The target is an AlpA family transcriptional regulator from Paraburkholderia.

Target sequence: MSASKQHKGLRVGCTAAKLGIGISSVWHRAKTEPDFPLPIKIGANTTIWIESELDEYIERQIAKTRGTAHAPISSKTGA

Starting antibody Fv, with VH and VL each numbered sequentially: VH: EVQLVESGGGLVQPGGSLRLSCAASGFPFSFYAIHWVRQAPGKGLEWVAATIAFFDTTTYADSVKGRFTISADTSKNTAYLQMNSLRAEDTAVYYCARGSSTPRNTLFYWGQGTLVTVSS VL: DIQMTQSPSSLSASVGDRVTITCRASQSIDDFLAWYQQKPGKAPKLLIYSASDLESGVPSRFSGSRSGTDFTLTISSLQPEDFATYYCQQSKGPPTFGQGTKVEIK

Here is the predicted structure of the unmutated complex.
């Protein structure tokens, strides 16, 4: 259980910065990639990504690259 | 709590049409993939279609393309499956299911299913 | 289109047995593999997602693993409530399911 985990929301600009990609790429991935986190709406004009879900996405990208090369990966995150 | 409730199943003749509904509650409807999955009597699971209302995207299994249309009404938190040109092989229990934010195509929540019987 | 080949189609086992079910994907799907349990007259229930992650409330006797495009569901010690049909499903693209494995009491 991750009961102590804080949920932090990132708007598209901070999401793009965190991932090292352009803002338009964040929207494109959200629309088209099955493994990219879907955003949520927390107000009439505010759309965010949950930072822990973005962290898990990064971990999956690392594991895919490194696990493919040499060793099995272990995932400890849940939905 | 997440709930998905299917309705609209019934008996229909080959070549006929039927519309299924999936009433959703307990989550921000437009931001999750809503899927239809069917299971013919005594058979396995077959994915049918999915939609994400926020992106207005739809995808279909090849077996139903051109005959089935998935849609969503965000004002009612309801997804629909319009089934046209029905065939005997479309006879199945139809489940509505919801994905997660990631991975969106893993089906974490399922409705109870609604039976469609296509028979002359 | 990503095809999932699941085996065996059925098996008979006794309470306490170790049970192994396999799925093979027709192309790379990374870890995007889920396992479901279905009992007669009920909707499927998610057991494992992302190849090896247990869904909340699922007993630890269930585990999932991956080797390349080969995926395995293991039940370490079969219990009476585990007699059911199991399905794998790839979630990398539009979902496709394996044909199912019916686990029956011996």
């Amino acid at each position: 259980m991750s009961a102590s985990k804080q949920h932090k929301g990132l708007r598209v600009g901070c999401t793009a910065a965190k991932l090292g990609i352009g803002i338009s790429s964040v929207w494109h991935r959200a629309k088209t990639e099955p493994d990219f986190p879907l955003p949520i709406k927390i107000g009439a004009n505010t759309t965010i990504w949950i930072e822990s879900e973005l962290d898990e996405y990064i971990e999956r990208q690392i594991a895919k690259t490194r696990g493919t090369a040499h060793a099995p990966i272990s995932s400890k995150t849940g939905a | 709590e997440v709930q998905l409730v299917e309705s609209g199943g019934g008996l229909v003749q080959p070549g006929g049409s039927l519309r299924l509904s999936c009433a959703a509650s307990g989550f921000p409807f437009s931001f999750y993939a809503i899927h239809w999955v069917r299971q013919a009597p005594g058979k396995g699971l077959e994915w049918v279609a999915a939609t994400i209302a926020f992106f207005d995207t739809t995808t279909y299994a090849d077996s139903v393309k051109g005959r089935f249309t998935i849609s969503a009404d965000t004002s009612k938190n309801t997804a629909y499956l319009q089934m046209n040109s029905l065939r005997a092989e479309d006879t199945a229990v139809y489940y509505c299911a919801r994905g997660s934010s990631t991975p969106r195509n893993t089906l974490f929540y399922w409705g109870q299913g609604t039976l469609v019987t296509v028979s002359s | 289109d990503i095809q999932m080949t699941q085996s065996p189609s059925s098996l008979s086992a006794s309470v306490g047995d170790r049970v192994t079910i396999t799925c093979r994907a027709s192309q790379s799907i990374d870890d995007f593999l889920a396992w479901y349990q279905q009992k007669p007259g009920k909707a499927p229930k998610l057991l494992i997602y992302s190849a090896s992650d247990l869904e909340s409330g699922v007993p630890s006797r269930f585990s999932g693993s991956r080797s390349g495009t080969d995926f395995t569901l293991t039940i370490s010690s079969l219990q009476p409530e585990d007699f059911a049909t199991y399905y794998c499903q790839q979630s990398k693209g539009p979902p496709t399911f394996g044909q199912g494995t019916k686990v029956e009491i011996k």

Every structure and binding effect we discuss comes from computation, not from measurement.

## Mutant 1: VH S101R

We begin in CDR-H3, where VH Ser101 lies against the target's Leu38, pairs with its backbone and hydrogen-bonds to Glu53. Compared with the starting design, the binder carrying S101R shows a large gain in predicted affinity and becomes the running best.

Arginine still hydrogen-bonds to the Leu38 backbone, and now also lies along Glu53 and forms a salt bridge with it. VH Phe55 gains contact with the target's Pro39. A long, positive side chain probably suits this mix of greasy surface and negative charge.

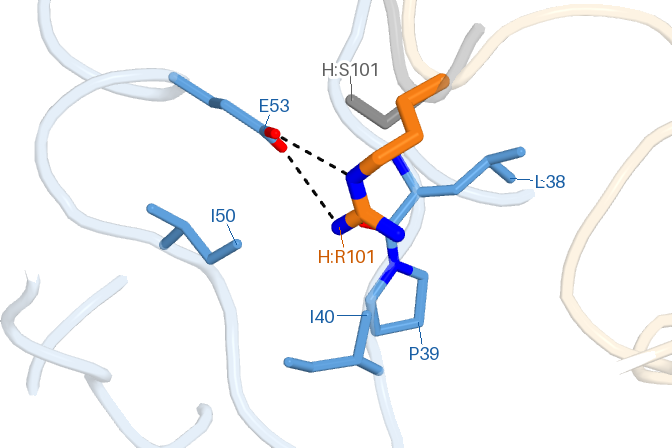
VH S101R near target Leu38, Ile40 and Glu53, with the old side chain gray, the new one orange and the target blue. The close-ups each come from a single predicted structure, whose polar contacts are dashed; the text counts only contacts that most of the models share.

## Mutant 2: VH R101N

Next, asparagine replaces VH Arg101, the partner of the target's Leu38 and Glu53. The predicted outcome of R101N is a strongly destabilized complex, so arginine stays.

No reliable binding arrangement emerges, so we have no new contacts to read. Asparagine is short and neutral, and presumably cannot replace the salt bridge.

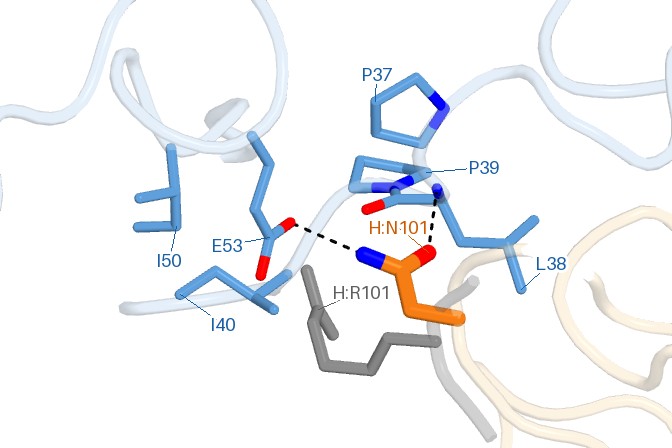
VH R101N near target Leu38, Ile40 and Glu53.

## Mutant 3: VH F54Y

In CDR-H2, VH Phe54 rests against the target's Trp27 and Pro39. Set against the running best, the F54Y variant is predicted to bind worse, and we keep phenylalanine.

Tyrosine holds on to Pro39 and hydrogen-bonds to the target's Thr47, but leaves Trp27. Accommodating the hydroxyl may cost more than its new bond repays.

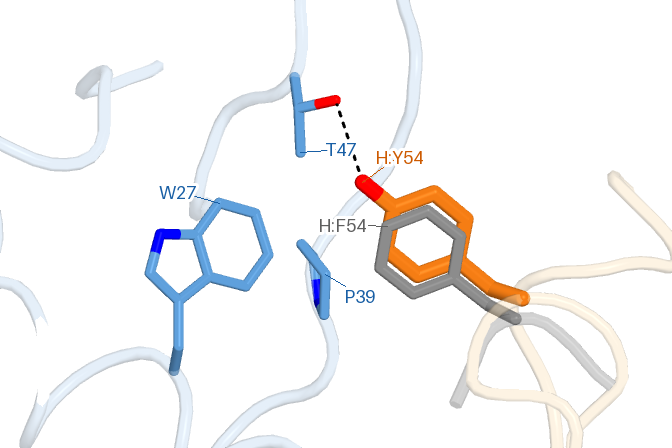
VH F54Y near target Trp27, Pro39 and Thr47.

## Mutant 4: VH P28D, F31L and P103T

In CDR-H1, VH Pro28 has no lasting target contact, while Phe31 meets the target's Pro39 and Lys41. VH Pro103, in CDR-H3, just brushes Pro34. Introduced together, P28D, F31L and P103T give an improved predicted affinity, and all three enter the running best.

Leu31 settles against the target's Ile40, while Asp28 and Thr103 remain peripheral. VH Arg101 also reaches Ile40, and VH Thr102 gains contact with Glu53 but loses its hydrogen bond to Arg60. VH Phe55 leaves Leu38. The loops may seat better overall, but we cannot credit any one edit.

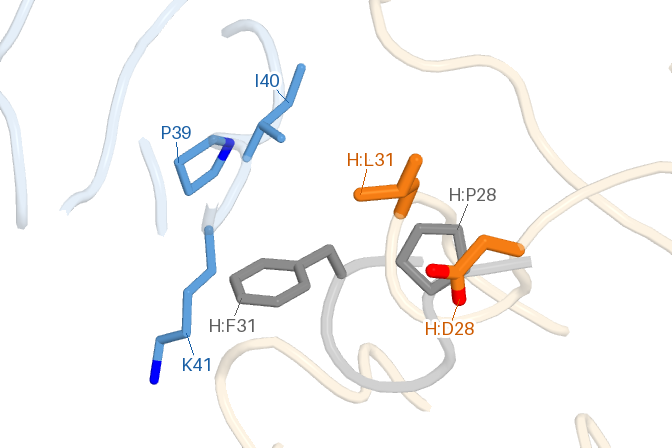
VH F31L and P28D, with target Pro39, Ile40 and Lys41.

## Mutant 5: VH R101V

VH Arg101 now touches the target's Leu38, Ile40 and Glu53. Once R101V is in the sequence, affinity is expected to be much lower, and we drop the edit.

Valine preserves the backbone pairing and side-chain contact with Leu38. It loses the additional hydrogen bond there, along with Ile40 and the Glu53 salt bridge. Arginine's reach and charge therefore seem to be what count.

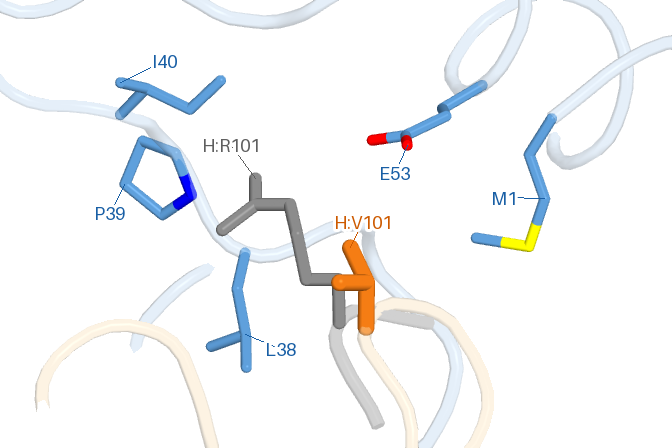
VH R101V near target Leu38, Ile40 and Glu53.

## Mutant 6: VH L31V, F54L and T102Y

Consider L31V, F54L and T102Y together. VH Leu31 touches the target's Ile40, Phe54 spans Trp27, Pro39 and Lys41, and Thr102 sits against Pro37 and Glu53. Relative to the running best, predicted affinity is sharply lowered, and none of the edits is kept.

Val31 retains Ile40, but Leu54 misses Trp27, and Tyr102 only skims the target's loop from Pro34 to Phe36. VH Arg101 also loses Ile40. Positions 54 and 102 are the likelier culprits, though this mutant cannot separate them.

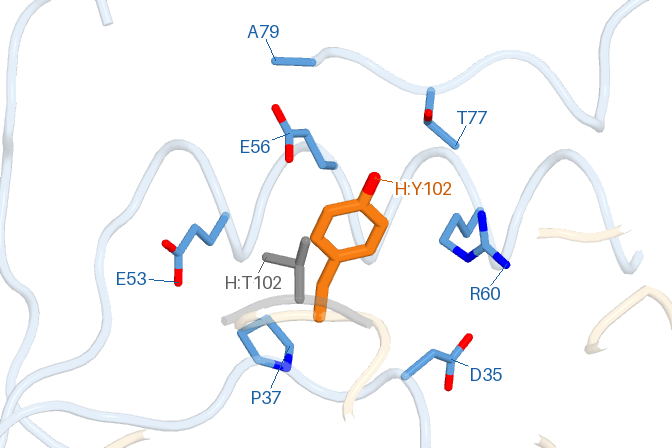
VH T102Y near target Asp35, Pro37, Glu53 and Arg60.

## Mutant 7: VH I52Y and F55Y, VL F32H

VH Ile52 contacts the target's Leu38, VH Phe55 covers Trp27, Ala30, Lys31 and Pro39, and VL Phe32 lies against Asp35. The binder carrying I52Y, F55Y and F32H shows a large loss of predicted affinity, so the running best stands.

Tyr52 finds no stable partner, Tyr55 and VH Phe54 both lose Trp27, and VL His32 moves to Pro34. Added bulk and polarity may disturb the hydrophobic face of CDR-H2, but the VL edit could contribute too.

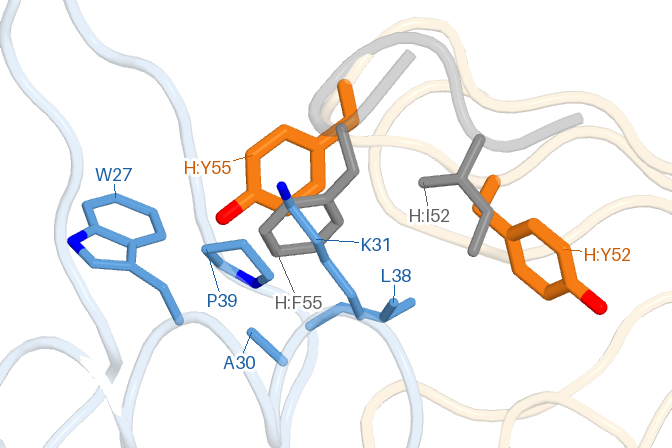
VH F55Y and I52Y near target Trp27, Ala30, Lys31, Leu38 and Pro39.

## Mutant 8: VH T57V

VH Thr57, also in CDR-H2, leans on the target's Lys31. T57V is predicted to leave the complex about as stable as before, and is not carried forward.

Valine has a similar shape and makes the same contact, so the hydroxyl seems dispensable. Notice that VH Phe54 loses Trp27 here too: that loss alone probably does not explain the earlier setbacks.

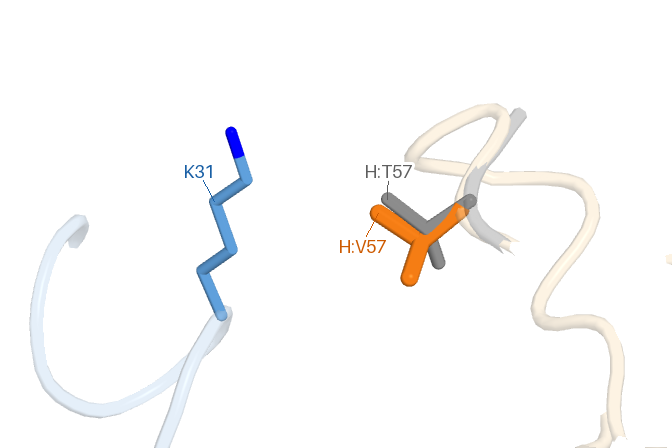
VH T57V near target Lys31, with the old binder overlaid on the new pose.

## Mutant 9: VH F54Y, F55M and R104Y

VH Phe54 and Phe55 share the target's Trp27 and Pro39. VH Arg104, in CDR-H3, hydrogen-bonds to the backbone of Ala30, Glu33, Pro34 and Phe36, and touches Leu38. With F54Y, F55M and R104Y, predicted binding is far worse than for the running best, and we discard the set.

The model settles on no trustworthy complex. Tyrosine cannot reproduce arginine's fan of hydrogen-bond donors, which is a plausible cause. However, F54Y was already unfavorable alone, and F55M may add to the damage.

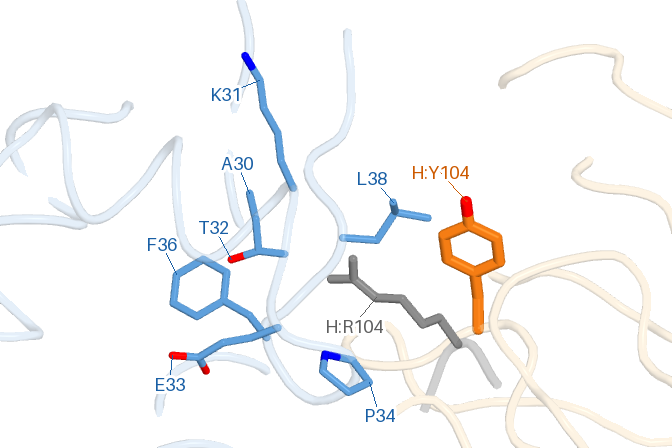
VH R104Y near target Ala30, Glu33, Pro34, Phe36 and Leu38.

## Mutant 10: VH S100A

VH Ser100 only grazes the target's Leu38. Introduced into the binder, S100A gives a predicted affinity that is essentially conserved, and serine remains.

Alanine makes no persistent contact. Serine apparently contributes little that is lost with its hydroxyl.

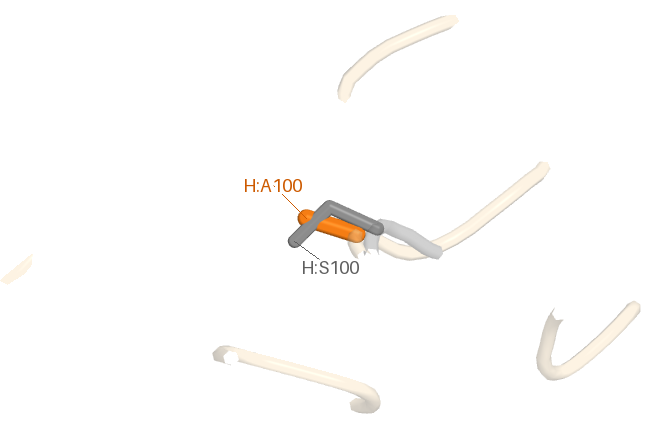
VH S100A, with no target residue near enough to draw.

## Mutant 11: VH A33L, F54I and F55Q

VH Ala33, in CDR-H1, is marginally in touch with the target's Leu38, while Phe54 and Phe55 cover the patch around Trp27 and Pro39. Once A33L, F54I and F55Q are in the sequence, expected affinity is lower, and we leave them behind.

The binder shifts on the target. Leu33 gets no better hold on Leu38, Ile54 merely brushes Lys41, and Gln55 skims Pro39 and Lys41. Removing both rings probably costs a broad hydrophobic surface, although A33L may share the blame.

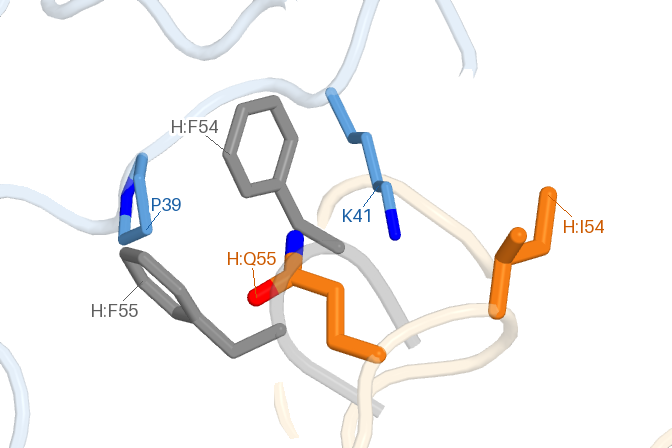
VH F55Q and F54I near target Pro39 and Lys41, with the old binder overlaid on the new pose.

## Mutant 12: VH S100W, R101F and T102K

Consider S100W, R101F and T102K, neighbors in CDR-H3. VH Ser100 grazes the target's Leu38, Arg101 engages Leu38, Ile40 and Glu53, and Thr102 meets Pro37 and Glu53. Predicted affinity is greatly lowered, and the running best is unchanged.

Trp100 finds no lasting partner. Phe101 touches Glu53, but without the salt bridge or the bonds to Leu38, and VH Phe55 loses Pro39. Lys102 forms a salt bridge with the target's Glu56, which apparently cannot compensate. The result fits the other replacements of Arg101, without isolating that edit.

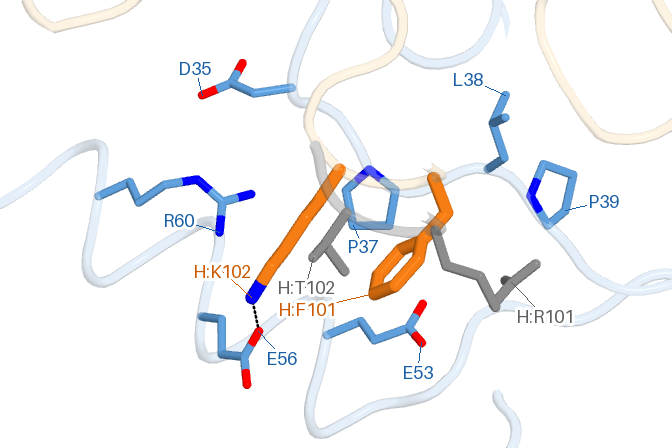
VH R101F and T102K near target Leu38, Glu53 and Glu56.

## Mutant 13: VH L31V

Now we take L31V alone, at the VH position facing the target's Ile40. Compared with the running best, this binder shows no real change in predicted affinity, and leucine stays.

Valine reaches Ile40 as well, so either aliphatic side chain seems adequate. This points the loss in mutant 6 toward F54L, T102Y or both.

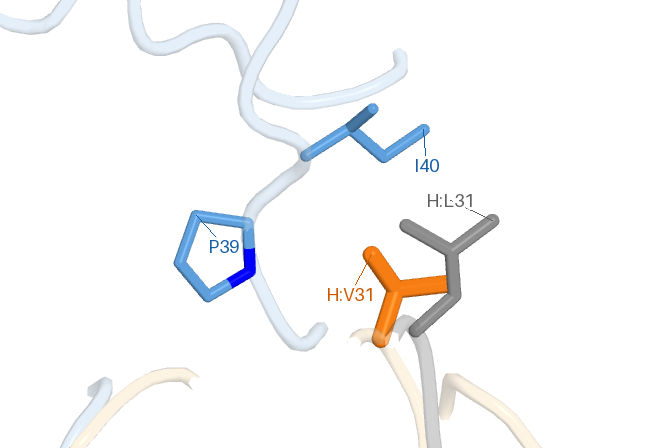
VH L31V near target Pro39 and Ile40.

## Mutant 14: VL F32K

In CDR-L1, VL Phe32 rests on the target's Asp35. F32K is predicted to leave the complex's stability roughly unchanged, and is not adopted.

Lysine forms a salt bridge with Asp35, but also comes close to the target's positively charged Lys64. Attraction and repulsion may cancel. VH Arg104 gains a hydrogen bond to the Pro34 backbone, without evident net benefit.

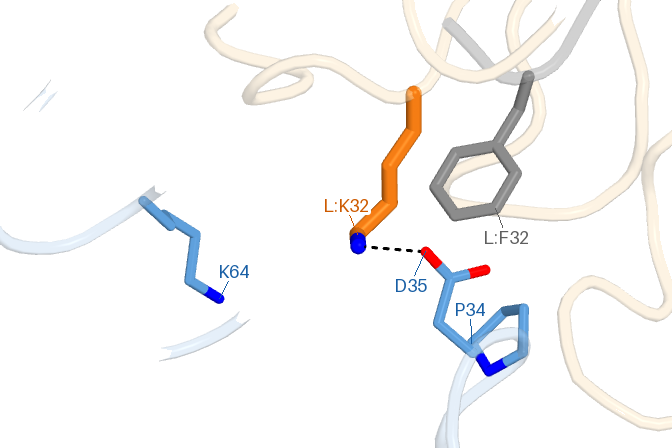
VL F32K near target Pro34, Asp35 and Lys64.

## Mutant 15: VH T103H

VH Thr103 makes only glancing contact with the target's Pro34. The T103H variant is predicted to bind better, and it becomes the running best.

Histidine lies against the target's Arg60, in a helix. Its flat ring may offer arginine a surface that the smaller threonine cannot, putting a peripheral position to work.

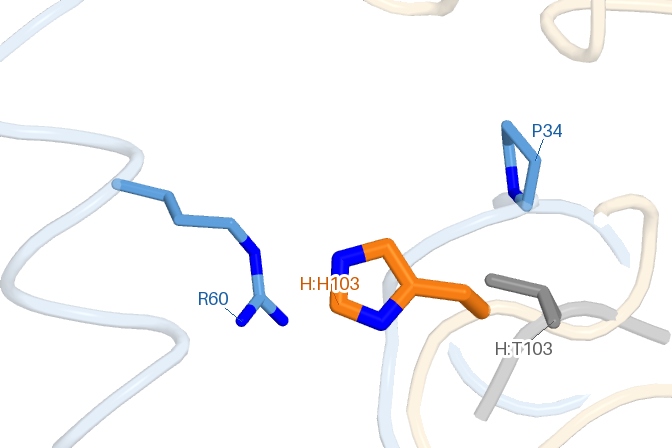
VH T103H near target Pro34 and Arg60.

## Mutant 16: VH L31F and T102Y, VL S52E

VH Leu31 contacts the target's Ile40, VH Thr102 contacts Pro37 and Glu53, and VL Ser52, in CDR-L2, has no regular partner. Introduced together, L31F, T102Y and S52E give a compromised predicted affinity, and are not retained.

Phe31 keeps Ile40, and VL Glu52 just reaches Ala69. Tyr102 gives up Pro37 and lies against Glu53, Glu56, Lys76 and Gly78. VH Ile52 gains Leu38, while VH Phe54 loses Trp27. Tyrosine may be too large for threonine's niche, but these mixed changes do not settle the cause.

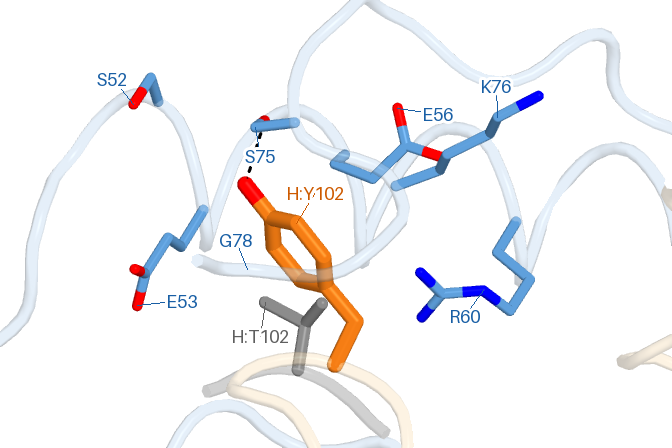
VH T102Y near target Glu53, Glu56, Lys76 and Gly78.

## What this target wants

The overall best is mutant 15, which differs from the start by VH P28D, F31L, S101R and P103H. It is predicted to bind far better than the starting design, with a confidently modelled interface.

Final sequence: VH: EVQLVESGGGLVQPGGSLRLSCAASGFDFSLYAIHWVRQAPGKGLEWVAATIAFFDTTTYADSVKGRFTISADTSKNTAYLQMNSLRAEDTAVYYCARGSRTHRNTLFYWGQGTLVTVSS VL: DIQMTQSPSSLSASVGDRVTITCRASQSIDDFLAWYQQKPGKAPKLLIYSASDLESGVPSRFSGSRSGTDFTLTISSLQPEDFATYYCQQSKGPPTFGQGTKVEIK

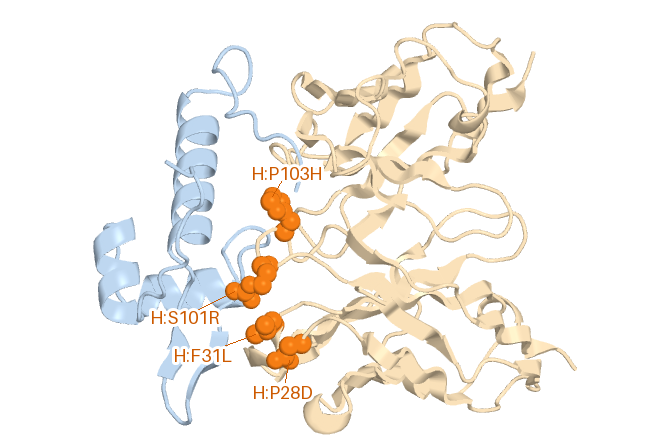
The final complex, with the target pale blue, the binder pale orange and side chains that differ from the start as orange spheres.

Above all, the predictions favor arginine at VH 101, long enough to span the target's Leu38 and Ile40 and charged to pair with Glu53. Beside it, they favor histidine at 103 against Arg60, and retaining the compact Thr102 against Pro37. They also support keeping VH Arg104, which bonds to the target's backbone from Ala30 to Phe36, although it was replaced only alongside other edits.

In CDR-H2, the predictions favor phenylalanines at VH 54 and 55 over the patch around Trp27 and Pro39, with only position 54 tested alone. There is more freedom at the edges: leucine or valine at VH 31, threonine or valine at VH 57, serine or alanine at VH 100, and phenylalanine or lysine at VL 32.

The models argue against short or neutral side chains at VH 101, tyrosine at VH 54 and, less certainly, a bulky ring at VH 102. They favor a new hydrogen bond or salt bridge when it preserves the surrounding fit and keeps clear of like charges.